The target was the HTH-type transcriptional regulator SinR.

Target sequence: MNVGKNIRRIREQTGFTQAYVAEQAGVTQAMLCQIERGTKNPSLQLGAEIARILNCSLESLLAGDSSLS

Starting antibody Fv, with each chain numbered sequentially: VH: QVQLVQSGAEVKKPGASVKVSCKGSGYTFTDNNMHWVRQAPGQRLEWIGEIVPKDGNAYYNQKFKGRVTLTVDISASTAYMELSSLRSEDTAVYYCARGKLGPGYLRSLDVWGQGTLVTVSS VL: DVVMTQSPLSLPVTPGEPASISCRSSQSLVGYNGNTYLNWYLQKPGQSPQLLIYGVSNRASGVPDRFSGSGSGTDFTLKISRVEAEDVGVYYCMQARQLPYTFGQGTKVEIK

Modelled complex:
Amino acid sequence: MNVGKNIRRIREQTGFTQAYVAEQAGVTQAMLCQIERGTKNPSLQLGAEIARILNCSLESLLAGDSSLS
Amino acid sequence: QVQLVQSGAEVKKPGASVKVSCKGSGYTFTDNNMHWVRQAPGQRLEWIGEIVPKDGNAYYNQKFKGRVTLTVDISASTAYMELSSLRSEDTAVYYCARGKLGPGYLRSLDVWGQGTLVTVSS
Amino acid sequence: DVVMTQSPLSLPVTPGEPASISCRSSQSLVGYNGNTYLNWYLQKPGQSPQLLIYGVSNRASGVPDRFSGSGSGTDFTLKISRVEAEDVGVYYCMQARQLPYTFGQGTKVEIK
Repeated sequence: MNVGKNIRRIREQTGFTQAYVAEQAGVTQAMLCQIERGTKNPSLQLGAEIARILNCSLESLLAGDSSLS
Repeated sequence: QVQLVQSGAEVKKPGASVKVSCKGSGYTFTDNNMHWVRQAPGQRLEWIGEIVPKDGNAYYNQKFKGRVTLTVDISASTAYMELSSLRSEDTAVYYCARGKLGPGYLRSLDVWGQGTLVTVSS
Repeated sequence: DVVMTQSPLSLPVTPGEPASISCRSSQSLVGYNGNTYLNWYLQKPGQSPQLLIYGVSNRASGVPDRFSGSGSGTDFTLKISRVEAEDVGVYYCMQARQLPYTFGQGTKVEIK
């Protein structure tokens, strides 16, 4: 499961910058960059926070088959 | 000393647009965000949006998305708010306010402009 | 949107006496990092708002220590230990937890 790719995709669709999402989530931009590239896994709590910022469900970040949406 | 100075009062007719300026001084303009807040007569403060001067991206209260445009001129240390399709209910004092970046500031608005009265009347 | 509700909306006070203003949010203002995004502003008559308290309890620069903030989660209080004539104005709580940021109705403090 690559939640980082889904975060990046939804963030870019929403028009939010990586820096803005990182600031809103209370993490560094470097950490968010690592999460989006898949070199770091977010905790469930951080994943939920990013979903709230992007105004999407946590399920959308975890979806392997978002093409059905 | 940190200071935000706004452009003067405006009188507009319904359907027109208004552009309010906010010049910052006494701090590094790109180290902070600029917020816009309005207050209609006798009403609470209402957040309009914010702009990140470093990259020029703006984030809006959805209530105003489509009618408000926030921009910056970094070389002039000036932020702008343009509100289009004005209605009588847009009559308000419009404030710019500096938003300090970083987790310790809790998105507080620590310096405010003097306000710009925009009156929309037929 | 997060709804911010203040009480009372009008607060006549006698100088030298304490004042207390309540603010409630429709959902928790606690972020992932454990910080609480509740700020207080004072708008004196004829003036722009000014930051008074940030993060529930931190006084902004130049704010006298007779002002204090407390609370957690969804319930917050601003206290003035001894009201002075210069403290008159409208006090607003603001949540900055999530977009759009929202303010309470305001509490008008005036000398009776």

All structures and binding changes reported here are computational predictions, not experimental observations.

## Design 1

Heavy Asn57→Thr replaced a CDR-H2 residue that lay against target Thr17. Relative to the starting sequence, the computed outcome was strongly negative for binding, and the change was dropped. No reliable complex emerged; the branched threonine may have fitted this site poorly.

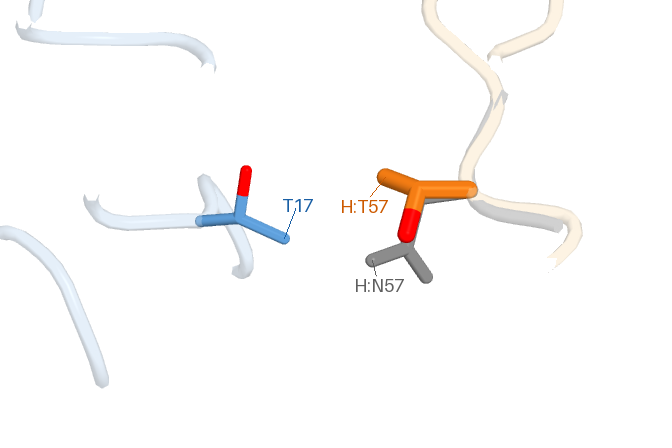
Heavy Asn57→Thr overlaid on the earlier pose, with the old side chain gray, the new one orange and target Thr17 blue. Dashes in these pictures mark polar contacts in a single prediction; the text counts only contacts that most of the models share.

## Design 2

Heavy Arg107→Ser + light Gln27→Asp altered CDR-H3 and CDR-L1. The arginine had hydrogen-bonded to the backbone of target Glu23 and Gln24, formed a salt bridge with Glu23 and rested against Gln24; the light-chain glutamine only grazed target Arg52. Our calculations indicated that the pair strongly disfavored complex formation. The binding mode became uncertain, plausibly through loss of the arginine's contacts, although neither change was isolated.

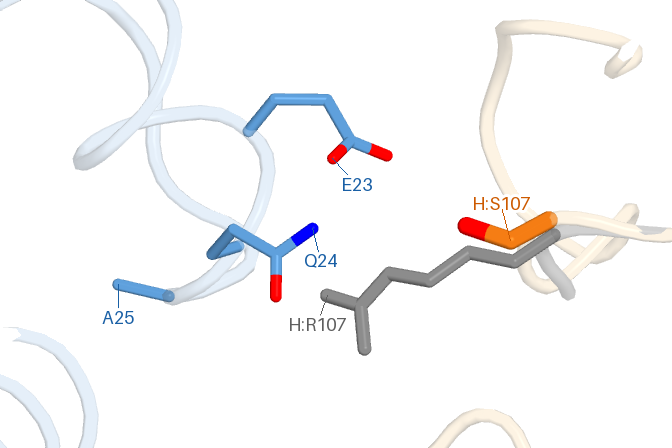
Overlay of heavy Arg107→Ser near target Glu23, Gln24 and Ala25.

## Design 3

Heavy Tyr59→Ala truncated a CDR-H2 residue that packed against target Phe16 and Tyr20 and hydrogen-bonded to Thr17. The predicted effect on binding was highly unfavorable. The antibody could not be placed with confidence, probably because alanine offered neither an aromatic surface nor a hydroxyl.

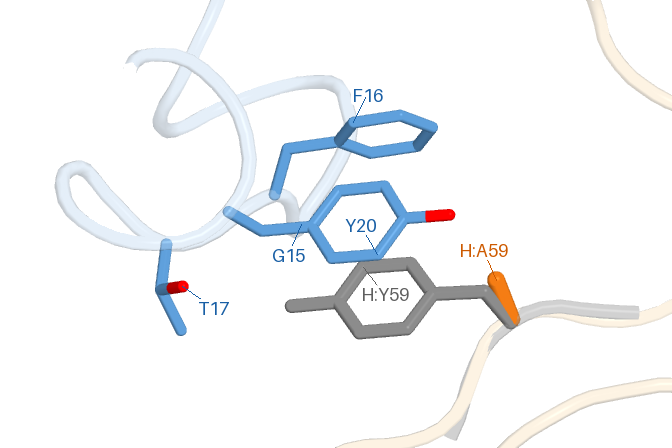
Overlay of heavy Tyr59→Ala beside target Phe16, Thr17 and Tyr20.

## Design 4

Light Tyr32→Asn removed a CDR-L1 ring that covered Gln45, Leu46 and Glu49 on a target helix. Modeling suggested that the binder lost much of its affinity. No dependable pose was found, and a small polar amide was presumably a poor cover for the target leucine.

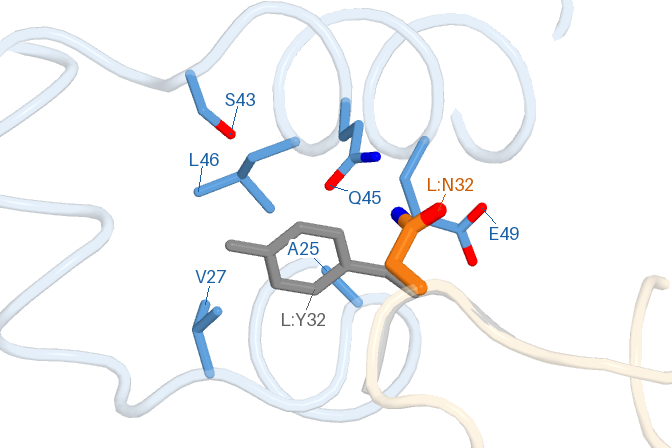
Overlay of light Tyr32→Asn facing target Gln45, Leu46 and Glu49.

## Design 5

Heavy Arg107→Asn changed only the residue that engaged target Glu23 and Gln24. The variant was expected to bind far less tightly than the working design. Its contacts could not be assigned, but the neutral asparagine was likely too short to reach the backbone carbonyls available to arginine.

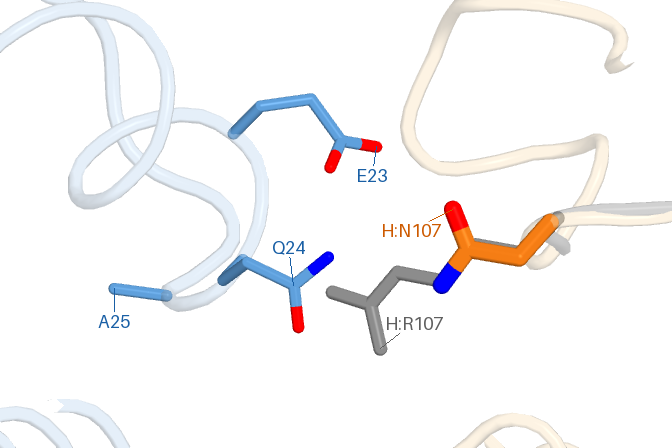
Overlay of heavy Arg107→Asn near target Glu23, Gln24 and Ala25.

## Design 6

Light Tyr32→Gln + light Gln98→Asp replaced the ring over target Gln45, Leu46 and Glu49, along with a CDR-L3 hydrogen-bond partner of target Arg52. There was reason to expect much weaker binding, and no clear binding mode remained. Any attraction between aspartate and Arg52 apparently could not offset the missing ring, though the aspartate may itself have been harmful.

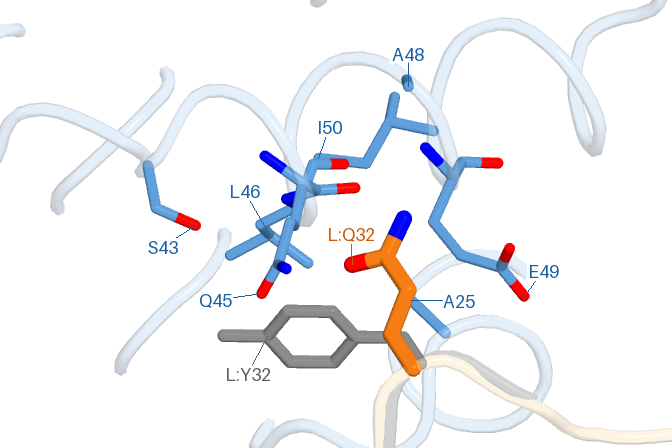
Overlay of light Tyr32→Gln beside target Gln45, Leu46 and Glu49.

## Design 7

Light Tyr32→Ser placed a small hydroxyl-bearing residue where tyrosine had met target Gln45, Leu46 and Glu49. Computed against the working design, the outcome was sharply negative for binding. The complex was poorly defined, suggesting that a hydroxyl without the ring's reach and surface was insufficient.

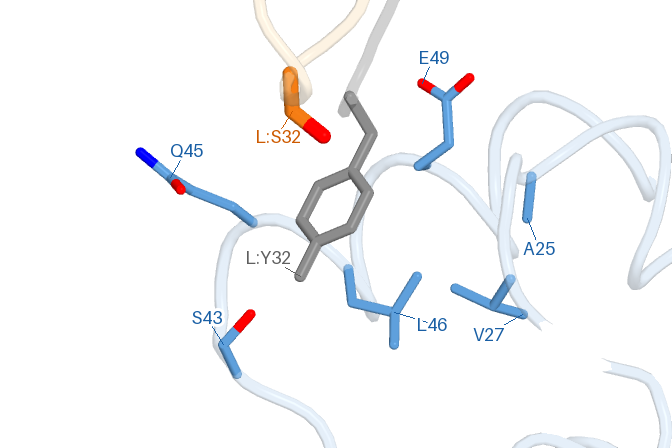
Overlay of light Tyr32→Ser near target Gln45, Leu46 and Glu49.

## Design 8

Heavy Asp55→Ile altered a CDR-H2 residue that only brushed target Thr17. Our calculations indicated that it greatly disfavored association, and they gave no trustworthy pose. So marginal a contact did not explain the loss; the aspartate may instead have supported the loop's turn.

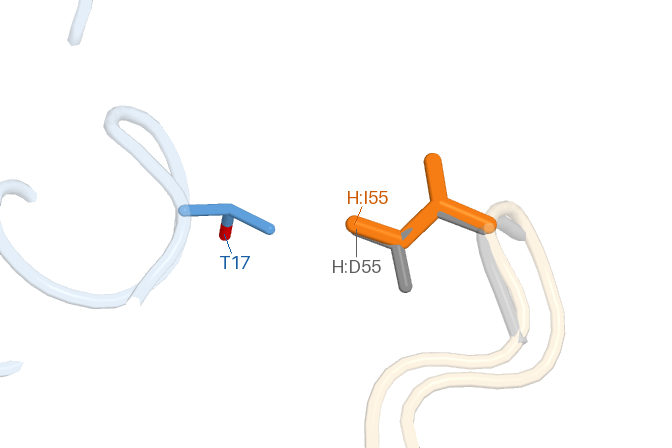
Overlay of heavy Asp55→Ile beside target Thr17.

## Design 9

Heavy Asn32→Ser changed a CDR-H1 residue with no persistent target contact. The predicted effect on binding was favorable, and this variant became the working design. Serine also made no lasting contact, while light Gln98 went from hydrogen bonding with target Arg52 to packing against it. These contacts did not account for the gain, which may have been indirect.

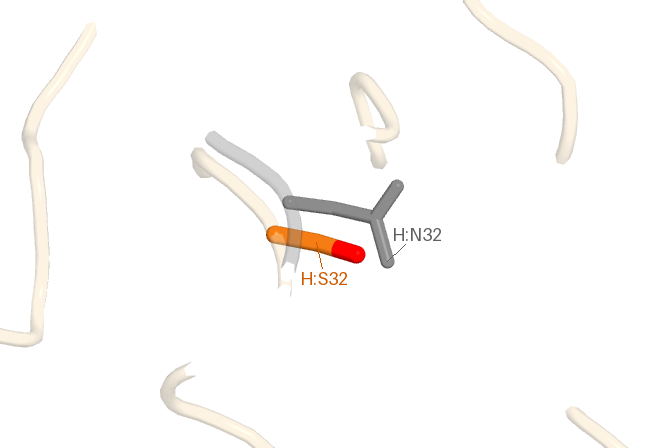
Heavy Asn32→Ser, with no target residue near enough to be drawn.

## Design 10

Heavy Glu50→Ala removed a CDR-H2 side chain that hydrogen-bonded to target Tyr20 and lay against it. Modeling suggested a large loss of affinity. No credible complex was obtained, consistent with the tyrosine hydroxyl needing an acceptor that alanine could not supply.

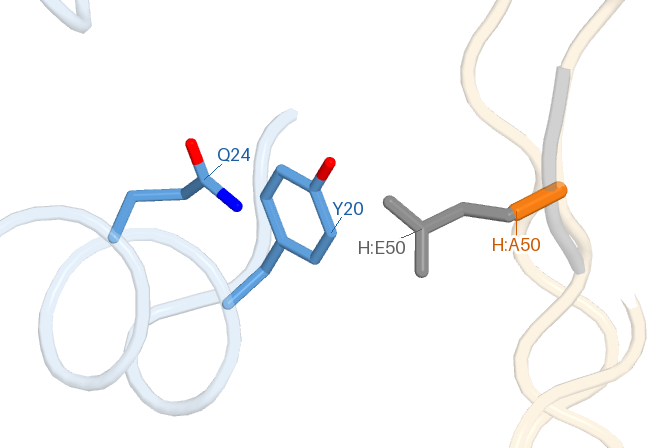
Overlay of heavy Glu50→Ala near target Tyr20 and Gln24.

## Design 11

Light Arg97→Glu + light Tyr101→Thr altered CDR-L3. The arginine had formed a salt bridge with target Glu49 while lying near the like-charged Arg52, and the tyrosine had hydrogen-bonded to target Gln24. The variant was predicted to bind far more weakly than the working design, and its placement was uncertain. Repulsion from Glu49, threonine's shorter reach or both could have been responsible.

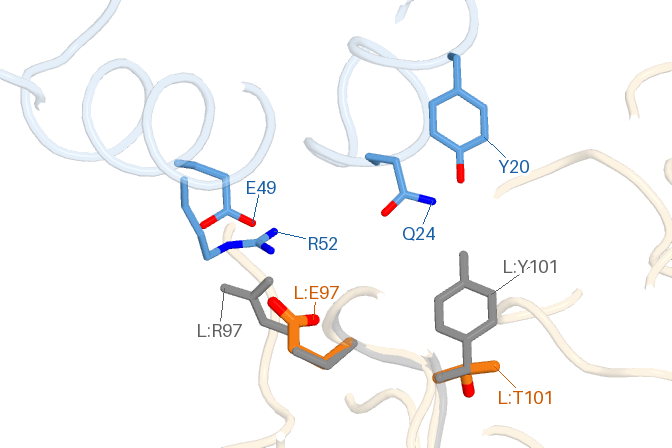
Overlay of light Arg97→Glu + light Tyr101→Thr with target Tyr20, Gln24, Glu49 and Arg52.

## Design 12

Light Tyr32→Ser was repeated in the heavy Ser32 background, where the ring touched target Val27 as well as Gln45, Leu46 and Glu49. There was again reason to expect far weaker binding. No convincing pose resulted, implying that the ring's packing remained necessary.

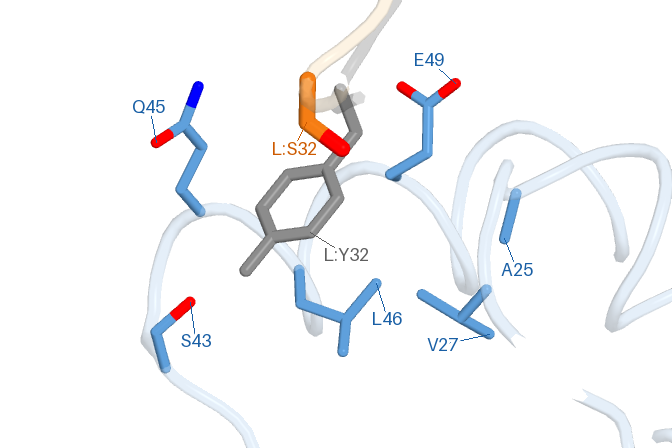
Overlay of light Tyr32→Ser with target Val27, Gln45, Leu46 and Glu49.

## Design 13

Light Leu99→Ile exchanged a CDR-L3 residue resting on target Tyr20 for its isomer. Modeling suggested that affinity was roughly retained, and the working design kept leucine. Isoleucine lightly touched target Phe16, Tyr20 and Gln24, and light Gln98 regained its hydrogen bond to target Arg52. Similar size and hydrophobicity probably made the exchange tolerable.

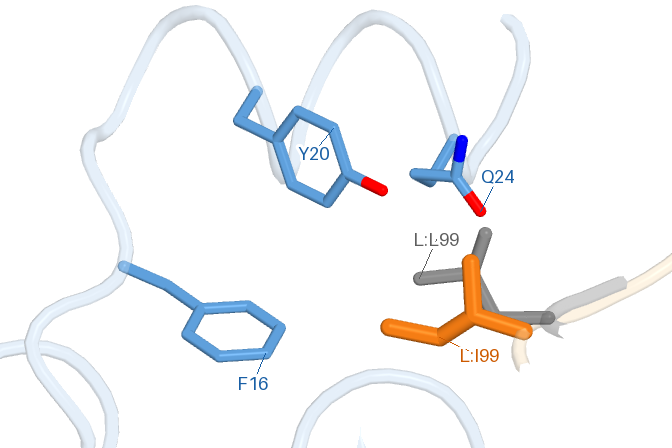
Light Leu99→Ile beside target Phe16, Tyr20 and Gln24.

## Design 14

Light Asn33→Pro + light Ala96→Gly replaced a CDR-L1 residue lying against target Gly26 and a CDR-L3 residue without stable target contact. The variant was expected to bind more tightly than the working design, and both changes were carried forward.

Light Pro33 made a backbone hydrogen bond with target Gln45, as did light Arg97 with target Arg52. At target Glu23, packing by heavy Leu101 and a backbone hydrogen bond from heavy Gly102 appeared, while the heavy Arg107 salt bridge was lost. Rigid proline and flexible glycine may have reseated the loops, but their contributions were not separated.

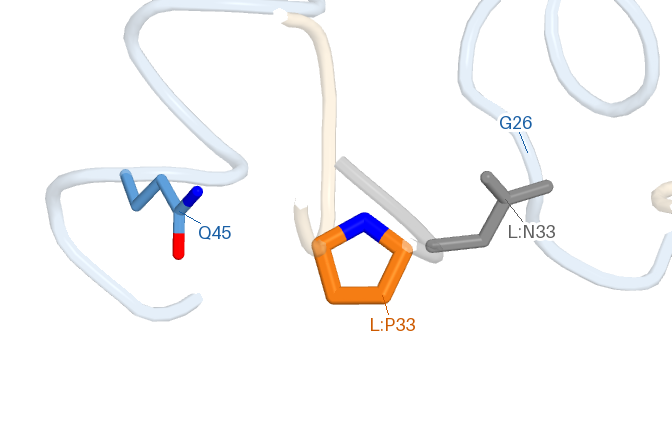
Light Asn33→Pro beside target Gly26 and Gln45.

## Design 15

Light Arg97→Gly + light Gln98→Tyr changed two residues that each packed against and hydrogen-bonded to target Arg52; the first also paired with target Glu49. The computed outcome was strongly negative for binding relative to the working design.

Tyrosine preserved both interactions with Arg52, whereas glycine scarcely reached it and formed no salt bridge. Heavy Tyr59 and Arg107 lost hydrogen bonds to the backbone of target Thr17 and Glu23, respectively, and light Tyr32 lost contact with target Val27. The missing charge pair was a plausible cause, although the bulkier tyrosine could also have shifted the interface.

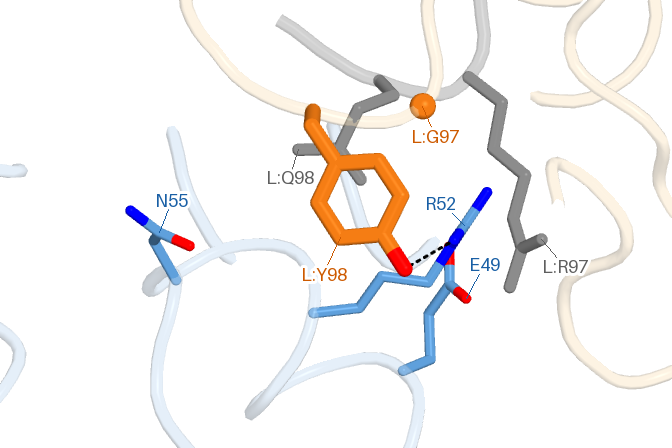
Light Arg97→Gly + light Gln98→Tyr near target Glu49, Arg52 and Asn55.

## Design 16

Heavy Val52→Ile + light Pro33→Ala replaced a CDR-H2 residue that just reached target Tyr20 and the proline whose backbone bonded to target Gln45. Our calculations indicated that the pair strongly disfavored complex formation, and it was not kept.

Isoleucine packed against Tyr20, but alanine held no consistent contact. Heavy Leu101 and Gly102 released target Glu23, and its salt bridge with heavy Arg107 returned. This partial reversal of design 14 suggested a structural role for proline, although crowding by isoleucine could not be excluded.

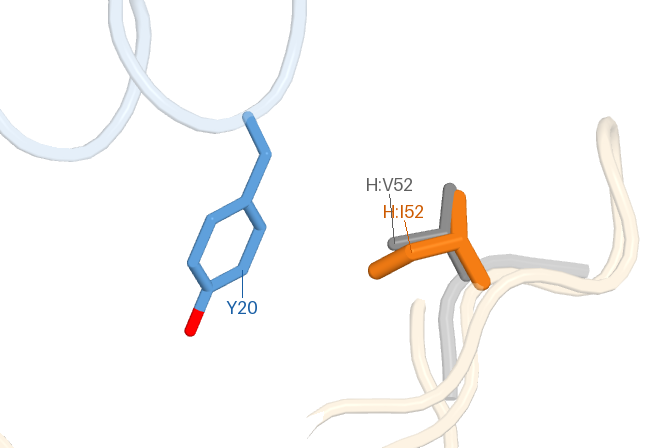
Heavy Val52→Ile beside target Tyr20.

## Final design

Design 14 was the best overall, carrying heavy Asn32→Ser + light Asn33→Pro + light Ala96→Gly. Its predicted binding was far better than that of the starting antibody, and its interface was modeled with moderate confidence.

Final sequence: VH: QVQLVQSGAEVKKPGASVKVSCKGSGYTFTDSNMHWVRQAPGQRLEWIGEIVPKDGNAYYNQKFKGRVTLTVDISASTAYMELSSLRSEDTAVYYCARGKLGPGYLRSLDVWGQGTLVTVSS VL: DVVMTQSPLSLPVTPGEPASISCRSSQSLVGYPGNTYLNWYLQKPGQSPQLLIYGVSNRASGVPDRFSGSGSGTDFTLKISRVEAEDVGVYYCMQGRQLPYTFGQGTKVEIK

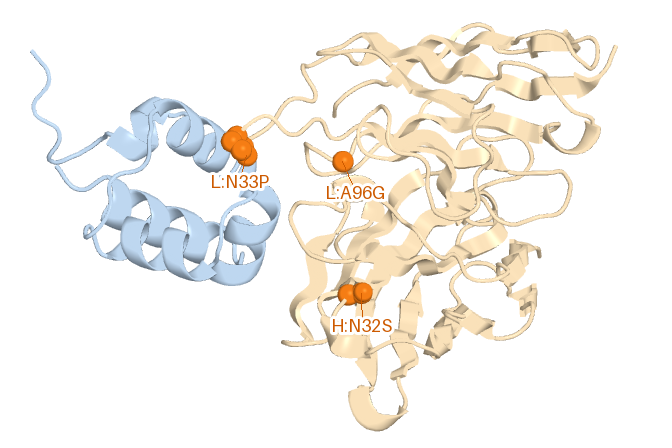
The final complex, with SinR pale blue, the antibody pale orange and side chains that differ from the start as orange spheres.

## Features favored against SinR

Around target Phe16, Thr17 and Tyr20, the predictions favored a hydrogen-bonding aromatic at heavy 59, an acceptor such as glutamate at heavy 50, and leucine or isoleucine at light 99. At target Glu23 and Gln24, they favored the long hydrogen-bond donor heavy Arg107, whose salt bridge appeared dispensable. Over target Gln45, Leu46 and Glu49, they consistently favored the ring of light Tyr32.

Evidence from paired changes also supported, less directly, a positive charge at light 97 facing target Glu49, tyrosine at light 101, and proline at light 33 with glycine at light 96. Away from the contacts, serine was preferred to asparagine at heavy 32.

The predictions argued against replacing the aromatic or long charged contact residues with smaller ones. They also disfavored the β-branched replacements tried at heavy Asp55 and Asn57, even though those residues made little contact with the target.